# Substitutions in a minibinder against a Bacillus LysR-type protein

The target was an HTH LysR-type domain-containing protein from Bacillus, possibly represented here by a single domain.

Target sequence: MYYDALKTFVTVVEEKNFTKAAQKLRISQPSVSLHIKNLEQEFQTVLLNRSPKQLTVTPTGDMLYHRSKQIIRLYEQAKQDIYEHHHLARGKLTIGASFTIGEYVLPQILAEFHQLYPHVDIEVVIDNTEAIARHVRLFHVDIGLIEGQTNDKELSVETFLEDELYIVAPLDHPFAKKKRCHH

Starting minibinder sequence: MRAALYRLQEVRDDVLVTLLLADGRQFVRIFEDRERAERYGRRLASLPVEDLAELRRAARRLRREARR

Structure prediction before any mutation:
Amino acid sequence: MYYDALKTFVTVVEEKNFTKAAQKLRISQPSVSLHIKNLEQEFQTVLLNRSPKQLTVTPTGDMLYHRSKQIIRLYEQAKQDIYEHHHLARGKLTIGASFTIGEYVLPQILAEFHQLYPHVDIEVVIDNTEAIARHVRLFHVDIGLIEGQTNDKELSVETFLEDELYIVAPLDHPFAKKKRCHH
Amino acid sequence: MRAALYRLQEVRDDVLVTLLLADGRQFVRIFEDRERAERYGRRLASLPVEDLAELRRAARRLRREARR
Repeated sequence: MYYDALKTFVTVVEEKNFTKAAQKLRISQPSVSLHIKNLEQEFQTVLLNRSPKQLTVTPTGDMLYHRSKQIIRLYEQAKQDIYEHHHLARGKLTIGASFTIGEYVLPQILAEFHQLYPHVDIEVVIDNTEAIARHVRLFHVDIGLIEGQTNDKELSVETFLEDELYIVAPLDHPFAKKKRCHH
Repeated sequence: MRAALYRLQEVRDDVLVTLLLADGRQFVRIFEDRERAERYGRRLASLPVEDLAELRRAARRLRREARR
């Protein structure tokens, strides 16, 4: 499918190096080259100039780069929407929260969420911040609400309420792509 | 982890049940009915569970029996 080739192309443009793109995508450099070749055949154009000293993007390559980013974003959104549909149909949400959030922030949030989604069964575990990050990383809870930062690269992190309060989720989790800013 | 304490907190028209664990962790569920929330908290706090996974399984079973 050309979707993987679009991701490869975007990565090559951003890395400006076929070998670095291959490393980032965890595929072989010949596979990167094949993906680019397939795209150039599909669009009947040259997308990249491969000089010995530098990799440059052609005008049509630049056009495809910008559109490819939009296509990739929409595809990931569709995956998230489908996952959320199935998740909400199961009617369960598990939340980890730090002690401070659990005491002062969480009660109002839970009541408001419950009123909006009364069919969703909510379960909360309250622990220290590092433990919550670990619970999210291990898929023991769906999302974590913490104060203070985490440097865990396997988590998506977003601020909420104040700059010091964060929502964390696994990178591929539906909540990692969702911006919920109602209050 | 043996017997634990629980508390109820009314928020708007809902009731939060918080189980206070001996190791300092807390476990929270939400109910629309104070009487059901209290029965749930009392039953859950009396269970002789040893780890979080067992507690969460028991809590989910009791939630189903409480019938929201």

All structures, and all verdicts on whether binding rose, fell or held steady, came from computation rather than measurement.

## L52→E

Binder L52, in helix 2, lay at the edge of contact with target V125 and H135. The L52→E variant was predicted to bind the target less well. It could not be placed reliably on the target, but a charged carboxylate probably made a poorer neighbor for V125 than leucine had. The starting design remained the parent sequence.

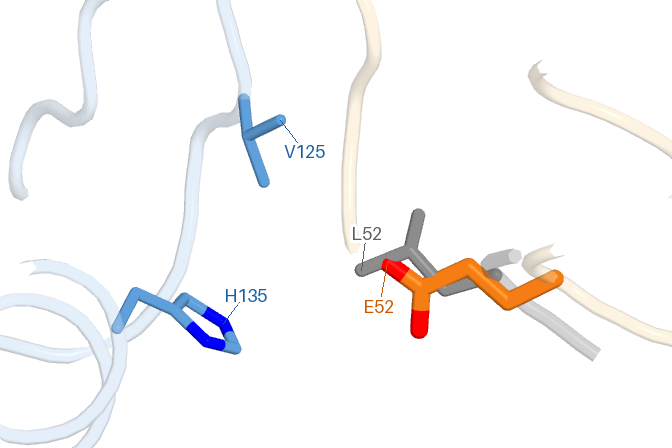
L52→E is shown near target V125 and H135, with the old side chain gray, the new one orange and target residues blue. Throughout, dashed lines are the polar contacts of just the one model drawn; the description keeps to bonds found in a majority of the models.

## F27→L + R56→N

Binder F27, in strand 3, rested against target E123. R56, in helix 2, also lay against E123, formed a salt bridge with it and hydrogen-bonded to the backbone of target H140. For this variant, predicted binding deteriorated sharply, and the candidate was discarded. Its position on the target was uncertain. Asparagine lacks arginine's charge and reach, a plausible cause, although the paired substitutions could not be separated.

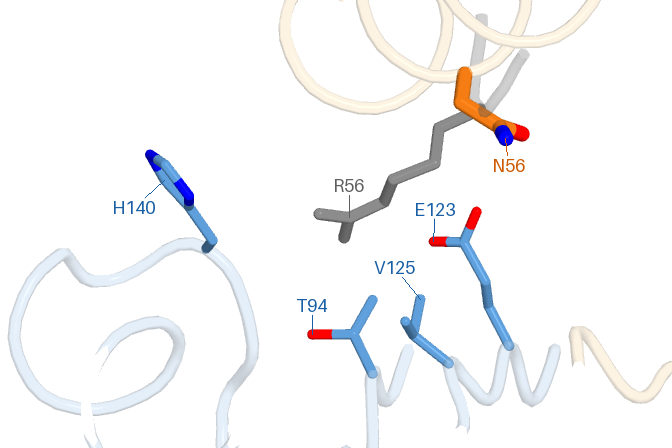
R56→N is overlaid on the parent's pose, with target T94, E123, V125 and H140.

## F27→S + I30→V

Along binder strand 3, F27 touched target E123, while I30 nestled among target L110, H114 and I122. With F27→S + I30→V, modelled binding got much worse, and the parent sequence was kept. No dependable binding geometry emerged. Both substitutions removed nonpolar bulk, which may have left the strand poorly supported.

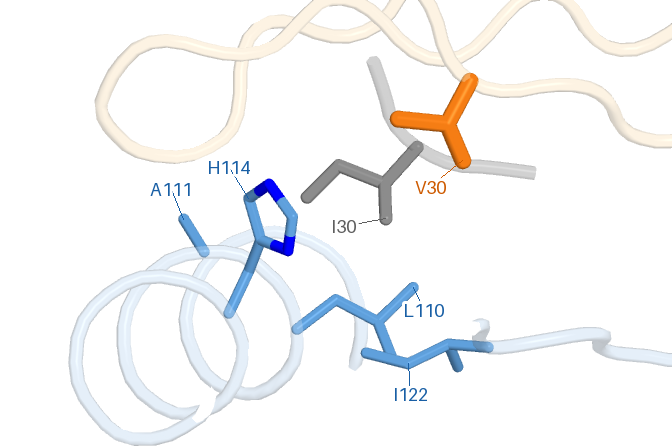
I30→V is overlaid on the parent's pose, with target L110, A111, H114 and I122.

## R7→M + L52→V

Binder R7, in strand 1, grazed target E103, and L52 grazed target V125 and H135. The R7→M + L52→V variant was expected to bind far more weakly and was set aside. The model could not settle its placement. Methionine removed a positive charge near E103, and valine shortened a side chain and suits helices less well than leucine, so either could have contributed.

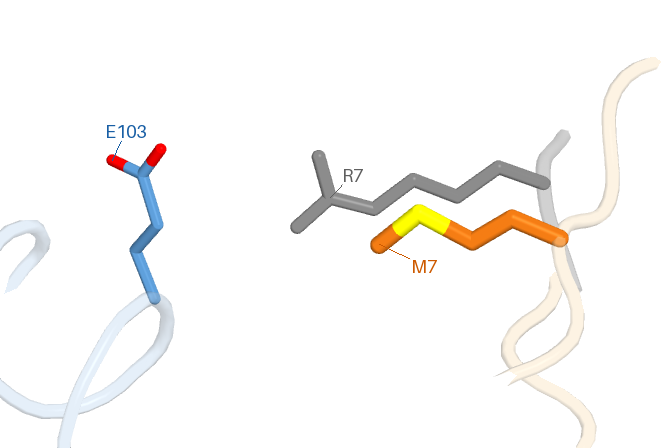
R7→M is shown with target E103.

## Q26→G + F27→L

Binder Q26, in strand 3, lay against target I126 and shared a backbone hydrogen bond with it, while F27 touched target E123. For the Q26→G + F27→L variant, predicted binding improved, and it became the parent sequence.

G26 kept the backbone bond, which requires no side chain, and L27 only brushed target V124, V125 and I126. Elsewhere, binder V11 reached target Q108, R67 formed a salt bridge with target D121, and R56 shifted its packing from target E123 to V125. Binder R29 lost its hydrogen bond to the target I122 backbone. Smaller side chains may have let the two proteins settle together differently, but neither substitution could be credited alone. The presence of L27 here did make R56→N the likelier culprit in the earlier pairing.

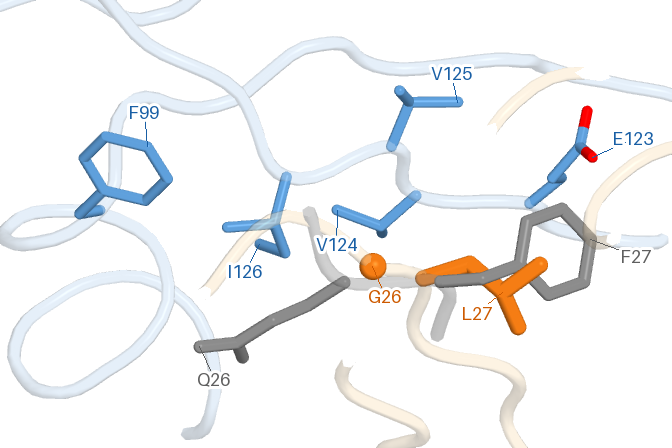
Q26→G + F27→L is shown with target F99, E123, V124, V125 and I126.

## G24→Y

Binder G24, in strand 3, made only glancing contact with target F99 and I126. When it came to G24→Y, computed binding got much worse, so glycine stayed. The variant had no trustworthy position on the target. There may have been no room for an aromatic ring, or the strand may have needed a backbone conformation that glycine adopts most easily.

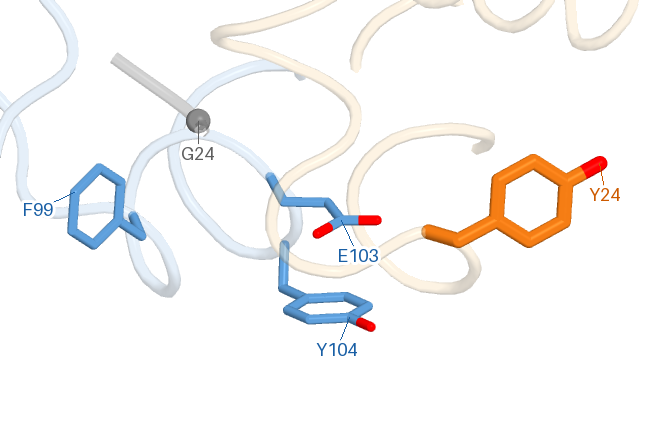
G24→Y is overlaid on the parent's pose, with target F99, E103 and Y104.

## V28→I

Binder V28, in strand 3, shared a backbone hydrogen bond with target V124 and pressed against V124 and I126. The V28→I variant was predicted to bind the target better and became the parent sequence.

I28 preserved these interactions and also reached target G102, while binder L20 came into contact with target F99. Isoleucine keeps the β-branching that favors strands and adds a methylene group, which probably filled spare room beside G102.

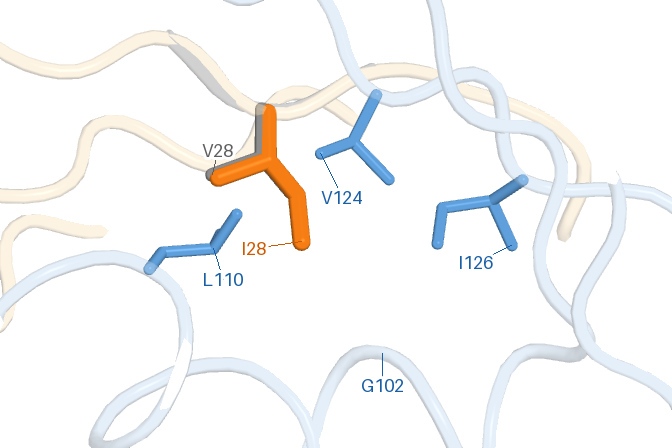
V28→I is shown with target G102, L110, V124 and I126.

## R12→G + G26→Q

Binder R12, in a loop, lay along target A111 and E112 and formed a salt bridge with E112. G26 made its backbone bond to target I126. For this variant, predicted binding deteriorated greatly, and the parent sequence stood.

G12 made no lasting contact. Q26 kept the backbone bond and touched I126 again, but binder L20, I28 and L52 lost contact with target F99, G102 and V125, respectively. Both the missing salt bridge and renewed crowding at position 26 were plausible causes.

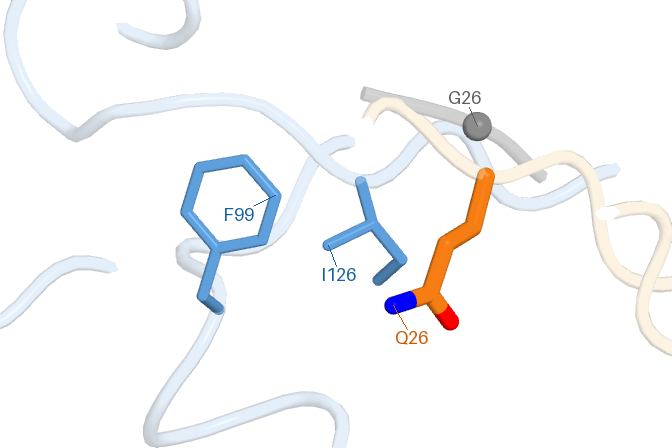
G26→Q is shown with target F99 and I126.

## R7→Q + R25→Y

In the parent sequence, binder R7 formed a salt bridge with target E103, and R25, in strand 3, leaned on target D127. With R7→Q + R25→Y, modelled binding got far worse, and both arginines were retained.

Q7 had no persistent partner, Y25 still touched D127, and binder R12 lost its salt bridge to target E112. Each substitution removed a positive charge beside an acidic target residue, so weaker electrostatic attraction was a likely explanation.

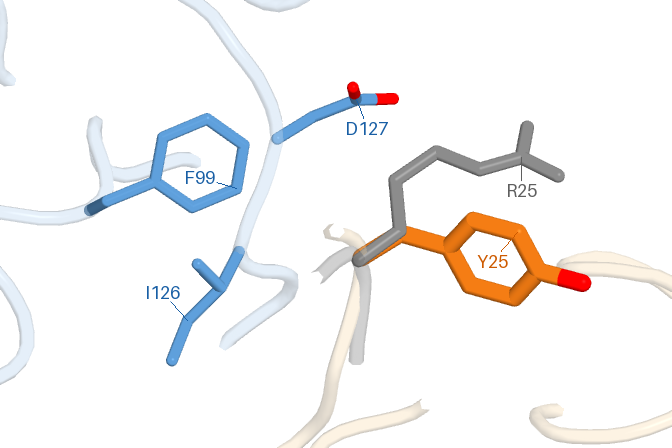
R25→Y is shown with target F99, I126 and D127.

## G24→Y with I28 present

Binder G24 now only skimmed target I126. The G24→Y variant of this parent sequence was predicted to bind far less well and was dropped. Once again its placement was unreliable. The same result in both backgrounds suggested that tyrosine fitted this position poorly whether residue 28 was valine or isoleucine.

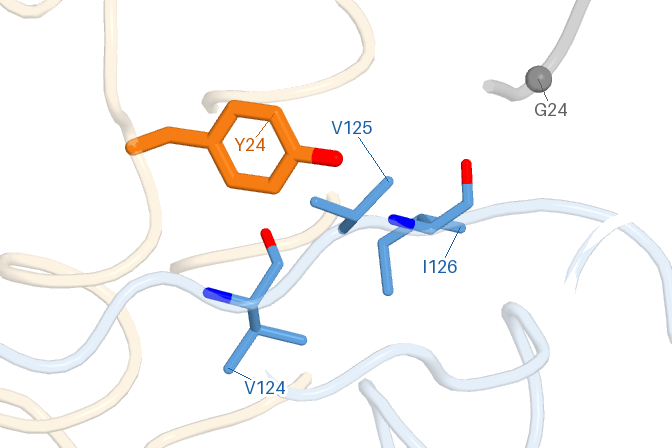
G24→Y is overlaid on the parent's pose, with target V124, V125 and I126.

## D14→A

Binder D14, in strand 2, touched target H114 and hydrogen-bonded to it. For the D14→A variant, predicted binding persisted essentially unchanged, and the parent sequence was not replaced.

A14 contacted target A111 instead, and binder D13 gained a hydrogen bond to target Q115. Either these contacts compensated, or the original bond had contributed little, as is common for polar contacts that compete with water.

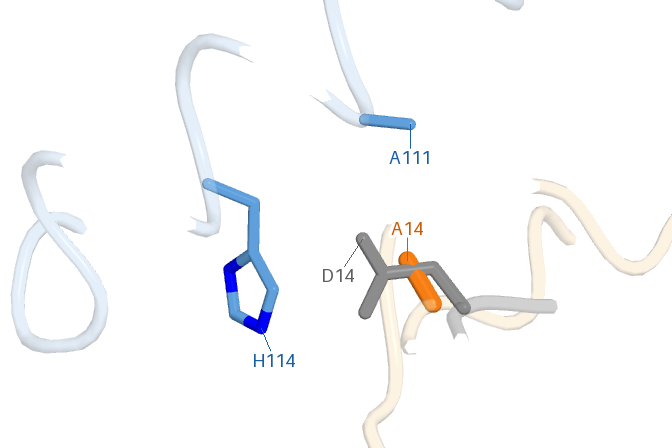
D14→A is shown with target A111 and H114.

## E32→S + R56→H

Binder E32, in a loop, rested on target H114. R56 formed a salt bridge with target E123, lay against V125 and hydrogen-bonded to the H140 backbone. When it came to E32→S + R56→H, computed binding got much worse, and the candidate was rejected.

S32 scarcely reached H114. H56 held on to V125 but made neither polar interaction, although binder R29 regained its bond to the target I122 backbone. Histidine is shorter than arginine and mostly neutral, which probably mattered, though serine may have shared the blame.

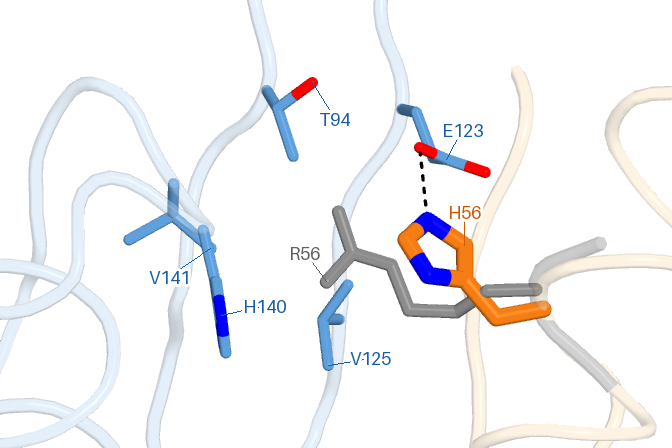
R56→H is shown with target T94, E123, V125, H140 and V141.

## I28→M

Binder I28 fitted against target G102, V124 and I126 and kept a backbone bond with V124. The I28→M variant was expected to bind the target less well, so isoleucine stayed.

M28 had the same partners. Binder I30 gained contact with target A111, and R63 formed a salt bridge with target E123, while R29 slipped off E123. These contacts did not readily explain the decline. Flexible, unbranched methionine may have supported the strand less well than isoleucine.

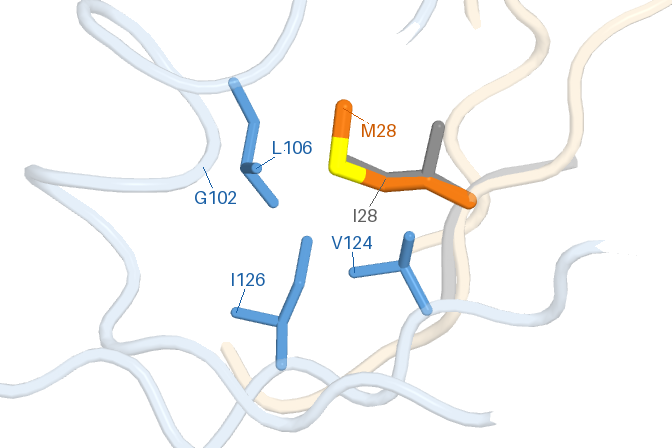
I28→M is shown with target G102, L106, V124 and I126.

## V11→W

Binder V11, in strand 1, sat against the target helix at P107, Q108 and A111. For the V11→W variant, predicted binding deteriorated, and valine was kept.

W11 touched the same residues, but its neighbors suffered: binder Q9 left target P107, and R12 lost both its contact with target A111 and its salt bridge to E112. The large indole ring probably held this part of the binder away from the helix.

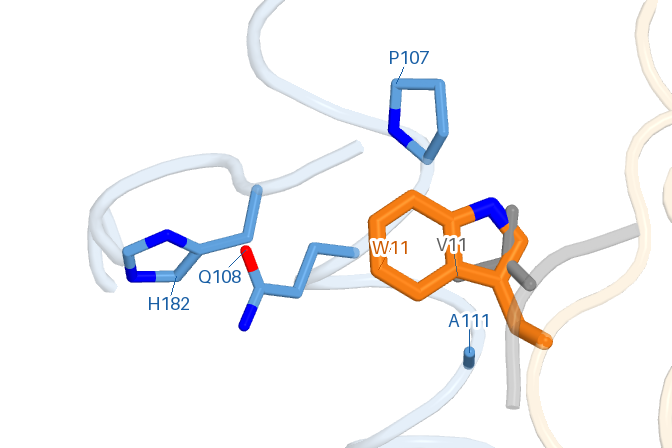
V11→W is shown with target P107, Q108, A111 and H182.

## I28→Q + R56→K

Binder I28 occupied the nonpolar site formed by target G102, V124 and I126, while R56 engaged target E123, V125 and the H140 backbone. With I28→Q + R56→K, modelled binding got far worse, and the parent sequence was retained.

Q28 kept the old contacts and added a hydrogen bond to the G102 backbone. K56 only grazed V125, making neither of arginine's polar interactions. Binder R25 gained a salt bridge to target D127 and I30 reached A111, but R29 and R60 lost interactions with target E123, L52 left V125, and R63 approached the like-charged target K92. Burying a polar amide may have been costly, and lysine's charge apparently could not stand in for arginine's reach and hydrogen-bonding geometry.

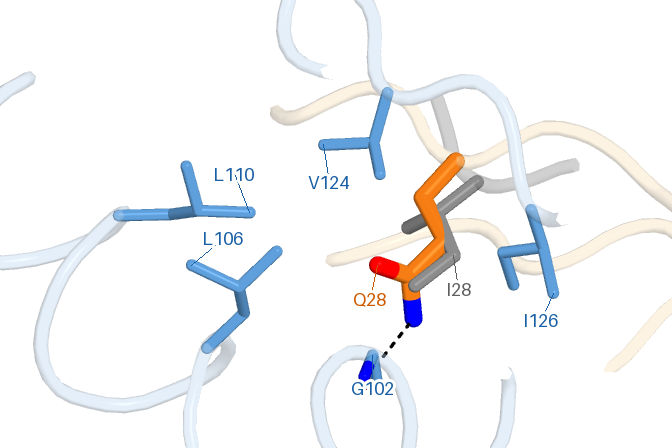
I28→Q is shown with target G102, L106, L110, V124 and I126.

## L16→W + L20→M

In binder strand 2, L16 touched target P107 and L20 touched target F99. The L16→W + L20→M variant was predicted to bind less well and was not carried forward.

W16 spread across target L106, P107 and L110, and M20 contacted F99 and I126. Binder L27 also reached target E123. However, binder Q9, V11 and I30 lost contact with target P107, A111 and H114, respectively. The added bulk seemed to win local contacts at the expense of the surrounding fit.

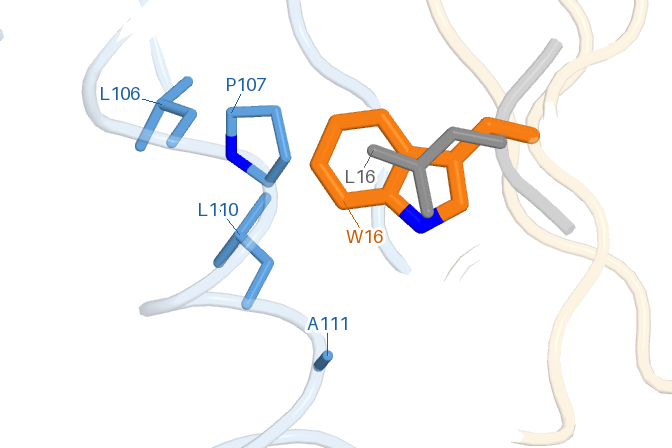
L16→W is shown with target L106, P107, L110 and A111.

## A4→T

Binder A4, in strand 1, had no sustained contact with the target. For the A4→T variant, predicted binding improved, and it became the parent sequence.

T4 did not touch the target either, but nearby binder Y6 now lay against target F99 and E103 and hydrogen-bonded to E103. Threonine favors strands more than alanine does, so it may have acted indirectly, steadying strand 1 and positioning Y6.

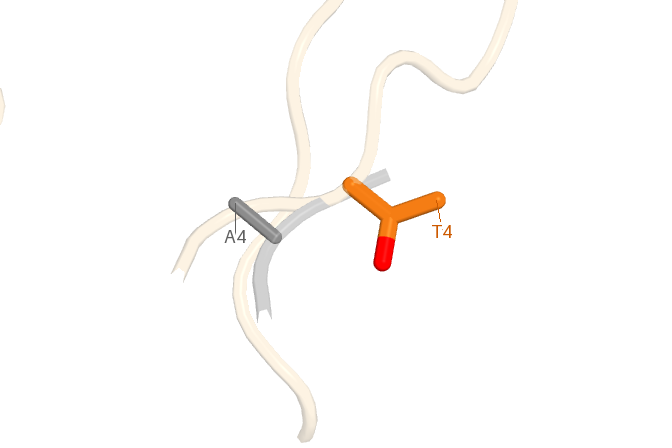
A4→T is shown, with no target residue close enough to be drawn.

## The resulting design

The best design carried A4→T + Q26→G + F27→L + V28→I. It was predicted to bind far better than the starting design, with a confidently modelled interface.

Final minibinder sequence: MRATLYRLQEVRDDVLVTLLLADGRGLIRIFEDRERAERYGRRLASLPVEDLAELRRAARRLRREARR

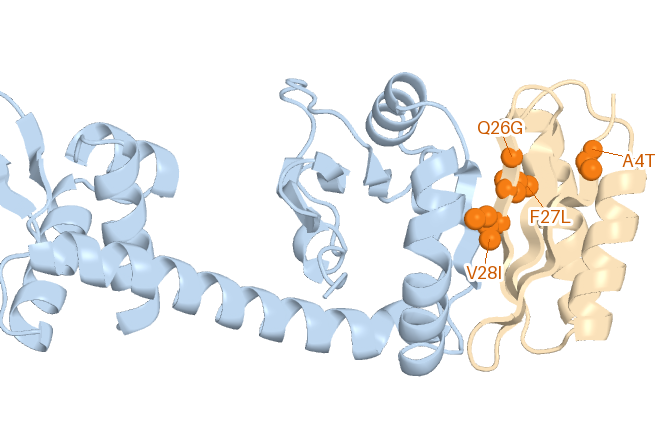
The final complex is shown with the target pale blue, the binder pale orange and the side chains that differ from the start as orange spheres.

## What this target wants from a binder

The predictions favored a binder strand paired with the target's strand, through backbone bonds from binder position 26 to target I126 and from position 28 to target V124. Isoleucine suited position 28 best among the residues tried, filling the space by target G102. Binder I30 covered target L110, H114 and I122, and glycine at 26 worked in combination with leucine at 27. Moderately sized nonpolar residues at binder positions 11, 16, 20 and 52 met target P107, A111, F99 and V125.

Around this core, the favored design matched arginines to the target's acidic residues: binder R7 to E103, R12 to E112, R56 and R60 to E123, and R29, R63 and R67 to D121. Every candidate that replaced R7, R12 or R56 had much weaker predicted binding, although each also carried another substitution. Binder D14 tolerated alanine, and threonine at position 4 appeared to help from outside the interface.

The predictions argued against tyrosine at binder position 24, tryptophan at 11, methionine at 28 and glutamate at 52. Less directly, they disfavored tryptophan at 16 and a polar side chain at 28. Extra contacts from a larger side chain did not pay off when they displaced those of its neighbors.